# Side-chain replacements in a minibinder against a Hallerella acyltransferase

Target, an acyltransferase from Hallerella: MRIVRKILRKAAMIFRRAFYRILSDAHVSGKPINSSPLLAQGAGKISFAKNVHVGVENDADFWNSYAFFNPRNENAKIEIAENVWVGNRFVAIAEGPGIFIGKNTLIGNGVKIYDSDFHSTAPEVRLSAMPKRAAVKIAENVWIGDNVMILKGSEIAEHSVVAAGAVVAGKFPAGVILGGVPAKIIGEVHG

Starting binder: SEEAFKALVVEAIVTAAALGLDHEVLDILEELGISDENTARVMDAIATKTTEETKEILRQILNQ

The predicted pose of the binder on its target:
Amino acid sequence: MRIVRKILRKAAMIFRRAFYRILSDAHVSGKPINSSPLLAQGAGKISFAKNVHVGVENDADFWNSYAFFNPRNENAKIEIAENVWVGNRFVAIAEGPGIFIGKNTLIGNGVKIYDSDFHSTAPEVRLSAMPKRAAVKIAENVWIGDNVMILKGSEIAEHSVVAAGAVVAGKFPAGVILGGVPAKIIGEVHG
Amino acid sequence: SEEAFKALVVEAIVTAAALGLDHEVLDILEELGISDENTARVMDAIATKTTEETKEILRQILNQ
Repeated sequence: MRIVRKILRKAAMIFRRAFYRILSDAHVSGKPINSSPLLAQGAGKISFAKNVHVGVENDADFWNSYAFFNPRNENAKIEIAENVWVGNRFVAIAEGPGIFIGKNTLIGNGVKIYDSDFHSTAPEVRLSAMPKRAAVKIAENVWIGDNVMILKGSEIAEHSVVAAGAVVAGKFPAGVILGGVPAKIIGEVHG
Repeated sequence: SEEAFKALVVEAIVTAAALGLDHEVLDILEELGISDENTARVMDAIATKTTEETKEILRQILNQ
């Protein structure tokens, strides 16, 4: 009975991963090591360098979520460098300038990254005007905590830490600890 | 039932193979106690045979 349960769990997750692969229509280069389902959707492109890991077994939302990589427009791109680790419920939506994640970066659960405002802040043209867009650049060896949101034009330089729950909307130097809504420098990385 | 479980295992293995998840195939075979000889037969079939031929090999192994 215990062996049967283990195999049923593996089978279910294998079928879920296959299902989301079938639903995916974006151009993907590279092969992530995805423990959880991954939906790649949109007219743009996604690249995964080697040893990219998506999803964490035996962690929250492993069974009820998927990772969403959505390069919406033909020129949109999402680029994930080598040895990046991504937790469960990850969302990356790019509309143009792109989302770039540097090597060895660690990303917690429930992180969301957007290179666009999606709509104008001006009430009269909210649905019709082009949204503001700017690339998101996360450098190497950054540690992004759970439930962090990273907004258009943000730059997080190498070795920085983003505390859980922060909303990042700006450009920050290397070796800092970011926290809060909106995120601000709350410390420096020691060592 | 035992027959339904074996059919599920067959489908899971060929699906994992199609996804390039060889480590998942090996894990399932190990959990089932499949011999090294039969594991090699399965991995060879995944690499060189059609999906239906691979399913038949798996059915034979699971009924031993």

All structures and binding effects described here were computed, not measured.

## L19W

Within the starting binder, L19W sharply decreased predicted affinity. Leu19, at the end of the binder's first helix, had packed against target Arg17, Ala18 and Arg21. The bulkier tryptophan mutant had no reliable pose, so contacts could not explain the loss. The starting design remained the current lead.

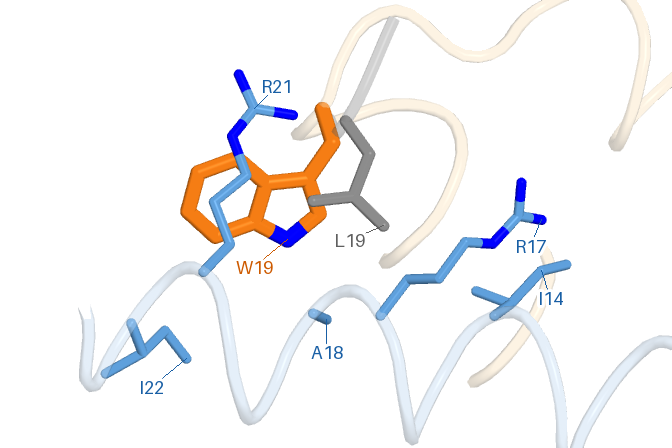
L19W beside target Arg17, Ala18 and Arg21, with the old side chain gray, the new one orange and target residues blue. The close-ups each come from a single predicted structure, whose polar contacts are dashed; the description keeps to bonds found in a majority of the models.

## L21E

Engineered into the current lead, L21E greatly tightened predicted binding. Binder Leu21, in the loop, had only packed against target Arg17, whereas glutamate formed a salt bridge with it, probably a better match for that positive charge. Binder Phe5 also gained contact with target Leu8. This mutant became the current lead.

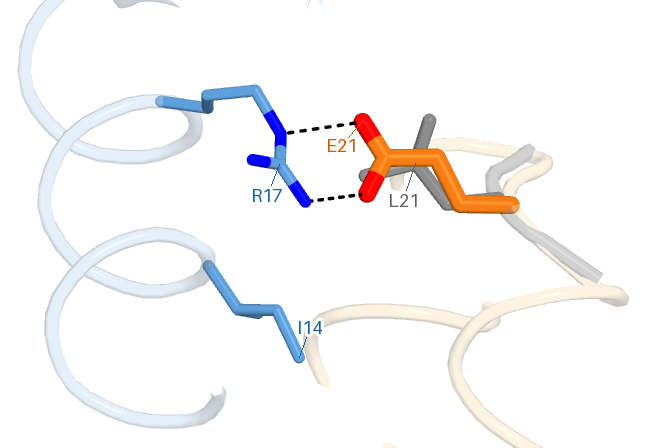
L21E near target Ile14 and Arg17.

## F5E/L19A/E21R/E24D

Applied to the current lead, F5E/L19A/E21R/E24D strongly disfavored modelled binding and left no dependable pose. Binder Phe5 had packed on target Val4, Ile7 and Leu8, a poor setting for a charge, and binder Glu21 had paired with target Arg17, which an arginine should repel. Either could have contributed, as could shortening binder residues 19 and 24.

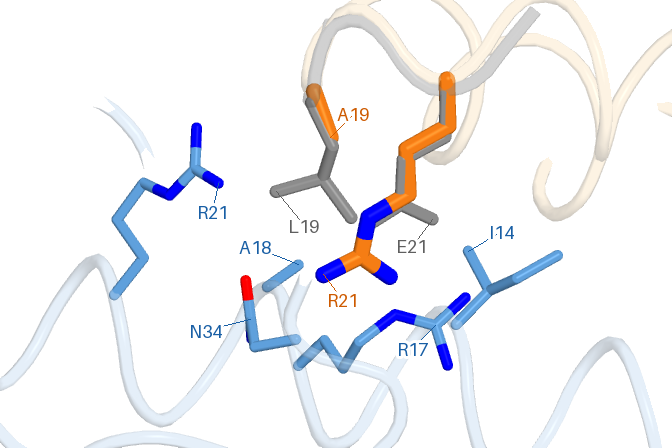
L19A and E21R near target Arg17, Ala18 and Arg21, laid onto the earlier design's pose.

## L8T

Within the binder, L8T left predicted affinity about the same. The smaller threonine, on the first helix, kept contact with target Leu8 and Phe15 but lost Ala11, a contact that seemed dispensable. The current lead retained leucine.

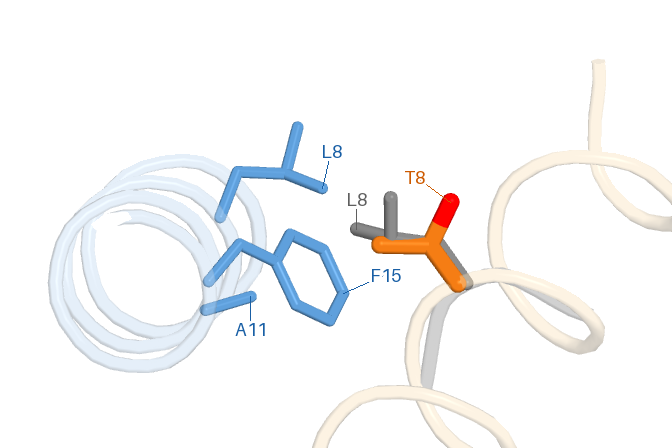
L8T among target Leu8, Ala11 and Phe15.

## L8Y/A16E/D27E/E31K

Engineered into the current lead, L8Y/A16E/D27E/E31K greatly loosened predicted binding. No convincing pose emerged. Binder Ala16 had rested on target Ile14, an unpromising partner for glutamate, and lysine at binder position 31 removed the acid that had paired with target Lys6. No single replacement could be blamed.

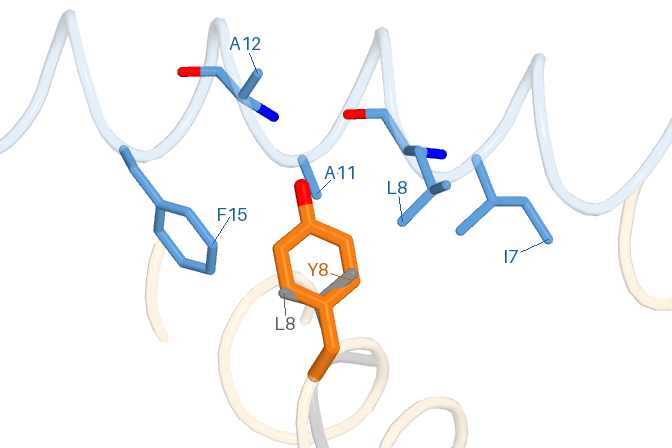
L8Y near target Leu8, Ala11 and Phe15, laid onto the earlier design's pose.

## L8F/A16Q/E24F/L32I

Applied to the current lead, L8F/A16Q/E24F/L32I was computed to disfavor binding heavily, and the pose became uncertain. Binder Glu24, on the second helix, had formed salt bridges with target Lys10 and Arg17, which phenylalanine cannot do. Larger residues at binder positions 8 and 16 may also have crowded the target helix.

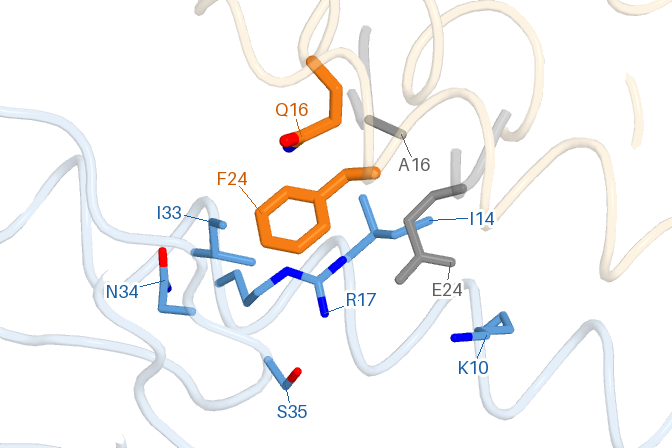
E24F and A16Q near target Lys10, Ile14 and Arg17.

## A12L

Within the binder, A12L markedly decreased predicted affinity. Ala12, on the first helix, had sat against target Ala11 and Phe15, and leucine also reached Lys10 and Ile14. However, binder Phe5 lost target Leu8, binder Leu8 lost target Ala11, and binder Glu11 lost target Phe15. The larger side chain probably wedged the helices apart.

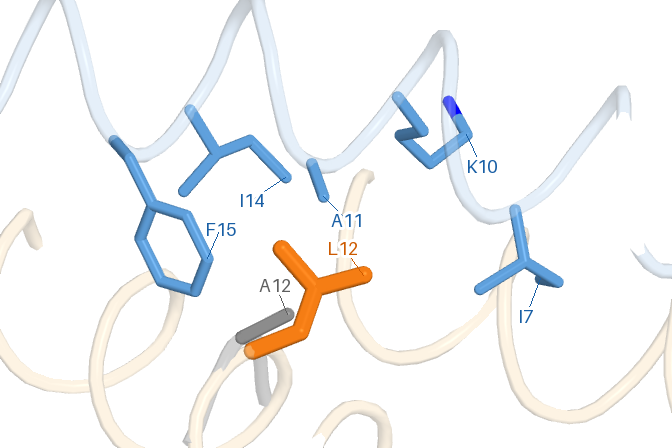
A12L among target Lys10, Ala11, Ile14 and Phe15.

## E21S/D27A/I28V/E31M

Engineered into the current lead, E21S/D27A/I28V/E31M loosened modelled binding substantially. Binder Ser21 offered target Arg17 only a hydrogen bond, Ala27 let go of target Lys10, and Val28 merely grazed it. Binder Met31 packed on target Ile3, Lys6 and Ile7 but could not pair with the lysine's charge. Losing salt bridges together probably outweighed the added packing.

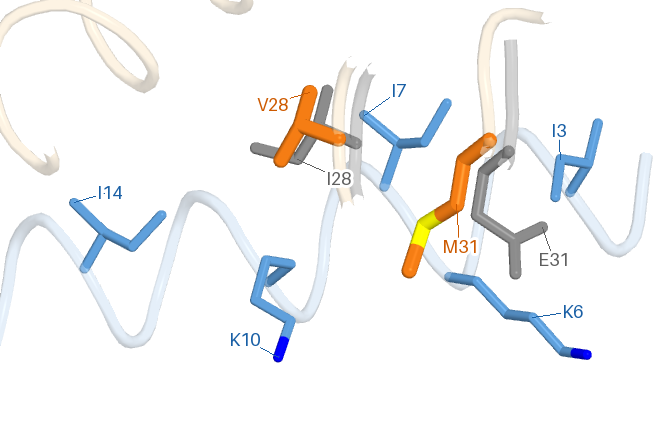
E31M and I28V near target Ile3, Lys6, Ile7 and Lys10.

## F5M/A16G/G20T/E31Y

Applied to the current lead, F5M/A16G/G20T/E31Y strongly disfavored predicted binding, with no trustworthy pose. The binder gave up the aromatic ring against target Val4, Ile7 and Leu8, the methyl group against Ile14, and the acid facing Lys6. Glycine can also destabilize a helix, but the cause remained unresolved.

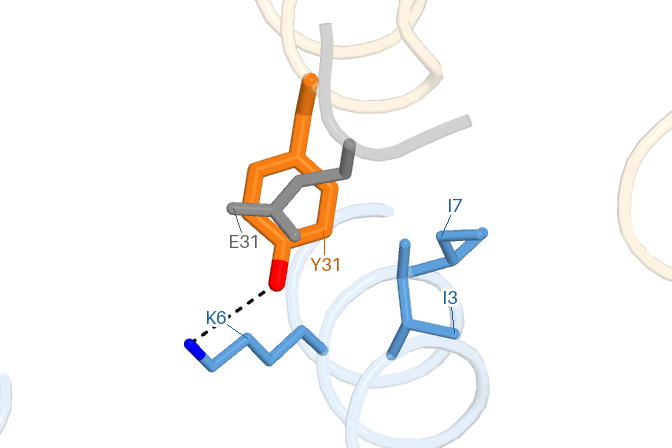
E31Y near target Ile3, Lys6 and Ile7.

## L19M

Within the binder, L19M did not appreciably alter predicted affinity. Like leucine, methionine packed on target Ala18 and Arg21 and made a backbone hydrogen bond to Lys31. It added packing on target Arg17 and a backbone hydrogen bond to Arg21, without evident benefit. The current lead kept leucine.

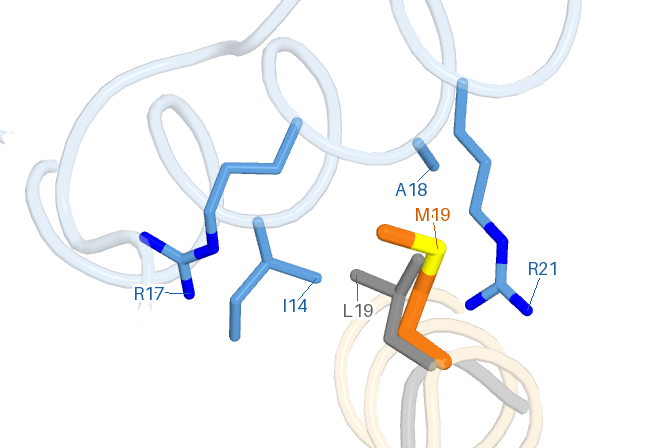
L19M beside target Arg17, Ala18 and Arg21.

## I28K

Engineered into the current lead, I28K drastically loosened predicted binding and yielded no credible pose. Binder Ile28, on the second helix, had only brushed target Ile7, Lys10 and Ile14. A positive charge between hydrophobic side chains and another lysine was plausibly unwelcome, even at a position with so little contact.

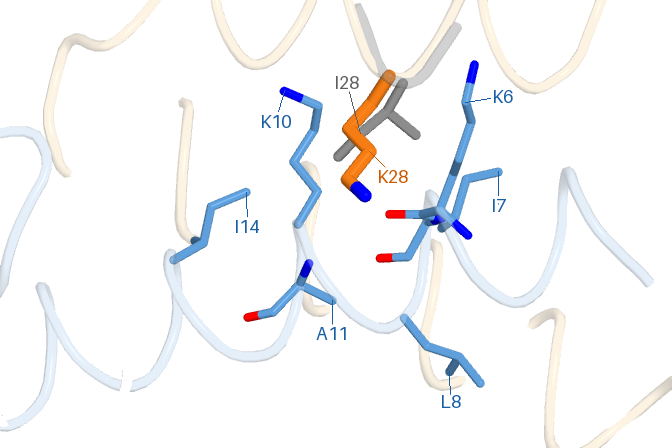
I28K near target Ile7, Lys10 and Ile14, laid onto the earlier design's pose.

## L19W/G20E/D22Y/A47E

Applied to the current lead, L19W/G20E/D22Y/A47E favored predicted binding. In the binder's loop, Gly20 had hardly reached target Lys31, whereas Glu20 formed a salt bridge with it, and Glu21 gained one with target Arg21. Binder Trp19 kept leucine's contacts, Tyr22 and Glu47 made no lasting ones, and Phe5 lost target Leu8.

The new charge pairs offered a plausible explanation, though no replacement was isolated. Tryptophan, harmful alone in the starting design, was accommodated in this setting. The mutant became the current lead, carrying all four replacements forward.

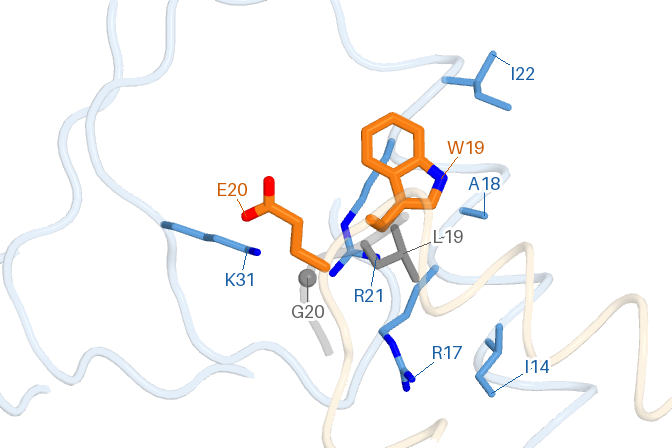
L19W and G20E near target Ala18, Arg21 and Lys31.

## E20T/E24D/D27E/E31D

Within the binder, E20T/E24D/D27E/E31D greatly decreased computed affinity. Thr20 made a hydrogen bond to target Lys31 in place of the salt bridge. The exchanged acids on the binder's second helix still paired with target Lys6, Lys10 and Arg17. The lost charge or altered reach may have mattered, but the contacts hardly explained so large a drop.

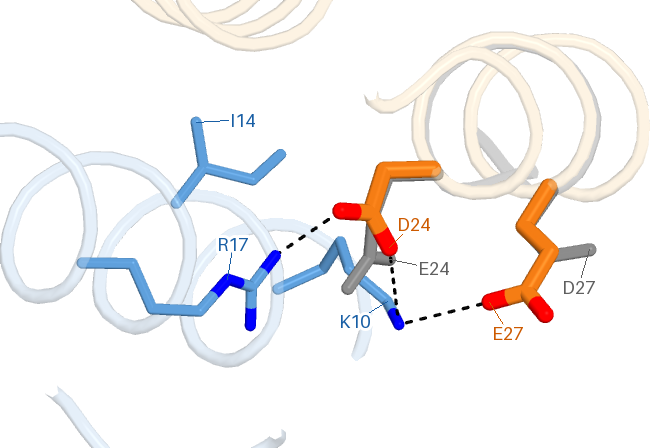
E24D and D27E near target Lys10, Ile14 and Arg17.

## A12T/W19M/E20G/E21L

Engineered into the current lead, A12T/W19M/E20G/E21L considerably loosened predicted binding. Returning the binder's loop to glycine and leucine erased its salt bridges with target Arg17, Arg21 and Lys31, a likely cause. Binder Met19 still packed on the target. Thr12 kept alanine's partners, but binder Glu11 lost target Phe15, as with A12L, so crowding may have contributed.

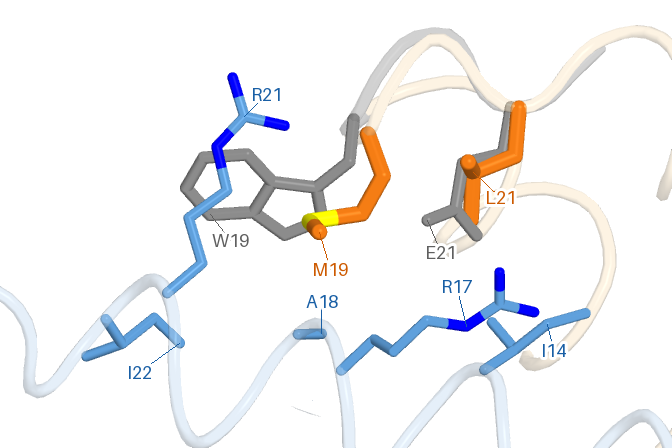
W19M and E21L near target Arg17, Ala18 and Arg21.

## A12G/T15I/E24K/E31Y

Applied to the current lead, A12G/T15I/E24K/E31Y heavily disfavored modelled binding, and no pose was dependable. Binder Lys24 put a positive charge where glutamate had paired with target Lys10 and Arg17, and Tyr31 removed the acid facing target Lys6. Changes at binder positions 12 and 15, which had both touched target Phe15, could also have played a part.

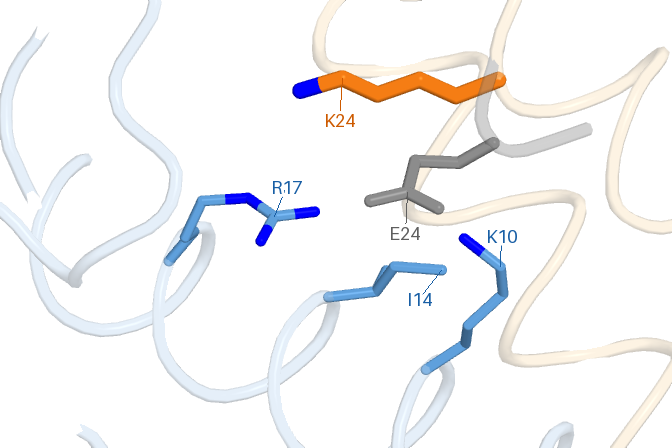
E24K near target Lys10, Ile14 and Arg17, laid onto the earlier design's pose.

## F5Y/V9A/E11R/E31L

Within the binder, F5Y/V9A/E11R/E31L sharply decreased predicted affinity. Tyr5 kept contact with target Val4 and Ile7, and Ala9 settled against Ile7, but binder Arg11 scarcely reached target Phe15. Binder Leu31 retained packing on target Lys6 and Ile7 without the salt bridge. Shedding acids and adding arginine probably suited this positively charged surface poorly.

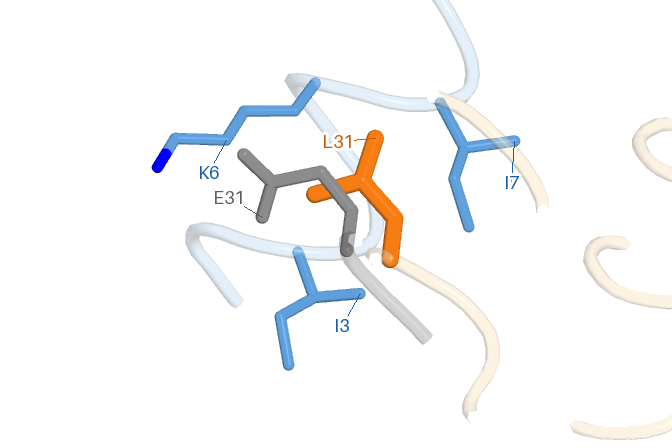
E31L near target Ile3, Lys6 and Ile7.

## L8F/T15I/A16I/E21G

Engineered into the current lead, L8F/T15I/A16I/E21G greatly loosened predicted binding and gave no reliable pose. Added bulk along the binder's first helix may have crowded target Ala11, Ile14 and Phe15, while glycine removed the acid that had paired with target Arg17 and Arg21. These effects could not be separated.

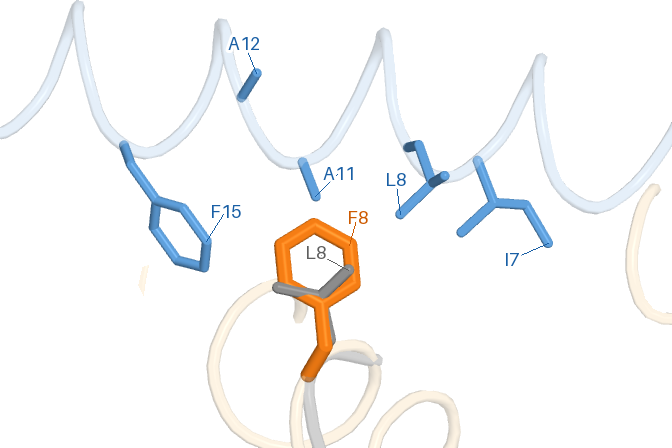
L8F near target Leu8, Ala11 and Phe15, laid onto the earlier design's pose.

## The final design and what the predictions favored

The best design carried L19W/G20E/L21E/D22Y/A47E. It had a confidently modelled interface and was predicted to bind far better than the start.

Final binder: SEEAFKALVVEAIVTAAAWEEYHEVLDILEELGISDENTARVMDAIETKTTEETKEILRQILNQ

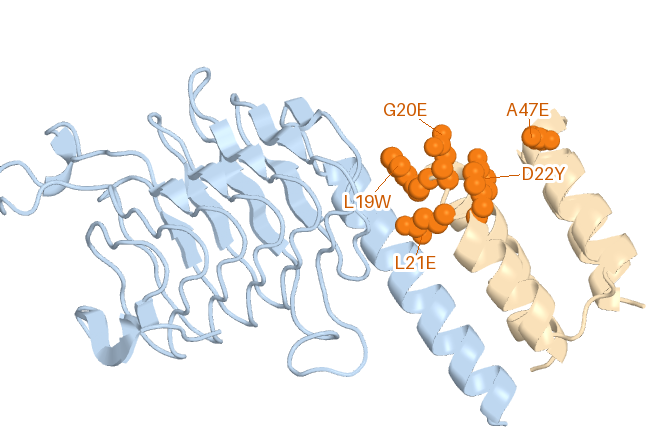
The final complex, with the target pale blue, the binder pale orange and side chains that differ from the start as orange spheres.

The predictions favored a close fit to the target helix's hydrophobic face. Binder Phe5, Leu8, Ala12, Thr15, Ala16 and Leu32 covered target Val4, Ile7, Leu8, Ala11, Ile14 and Phe15. Binder position 12 appeared to need a small side chain, while position 8 tolerated threonine. Position 19 took leucine or methionine against target Ala18 and Arg21, and tryptophan only alongside other replacements.

Around that face, the predictions favored acids. The clearest case was binder Glu21, facing target Arg17. Binder Glu20 paired with target Lys31, Glu24 with Lys10 and Arg17, Asp27 with Lys10, and Glu31 with Lys6, although these positions were only changed in combinations. The changes to avoid were leucine at binder position 12, lysine at 28 and, on less direct evidence, added bulk at 8 or 16 and removal or reversal of the negative charges facing the target's lysines and arginines.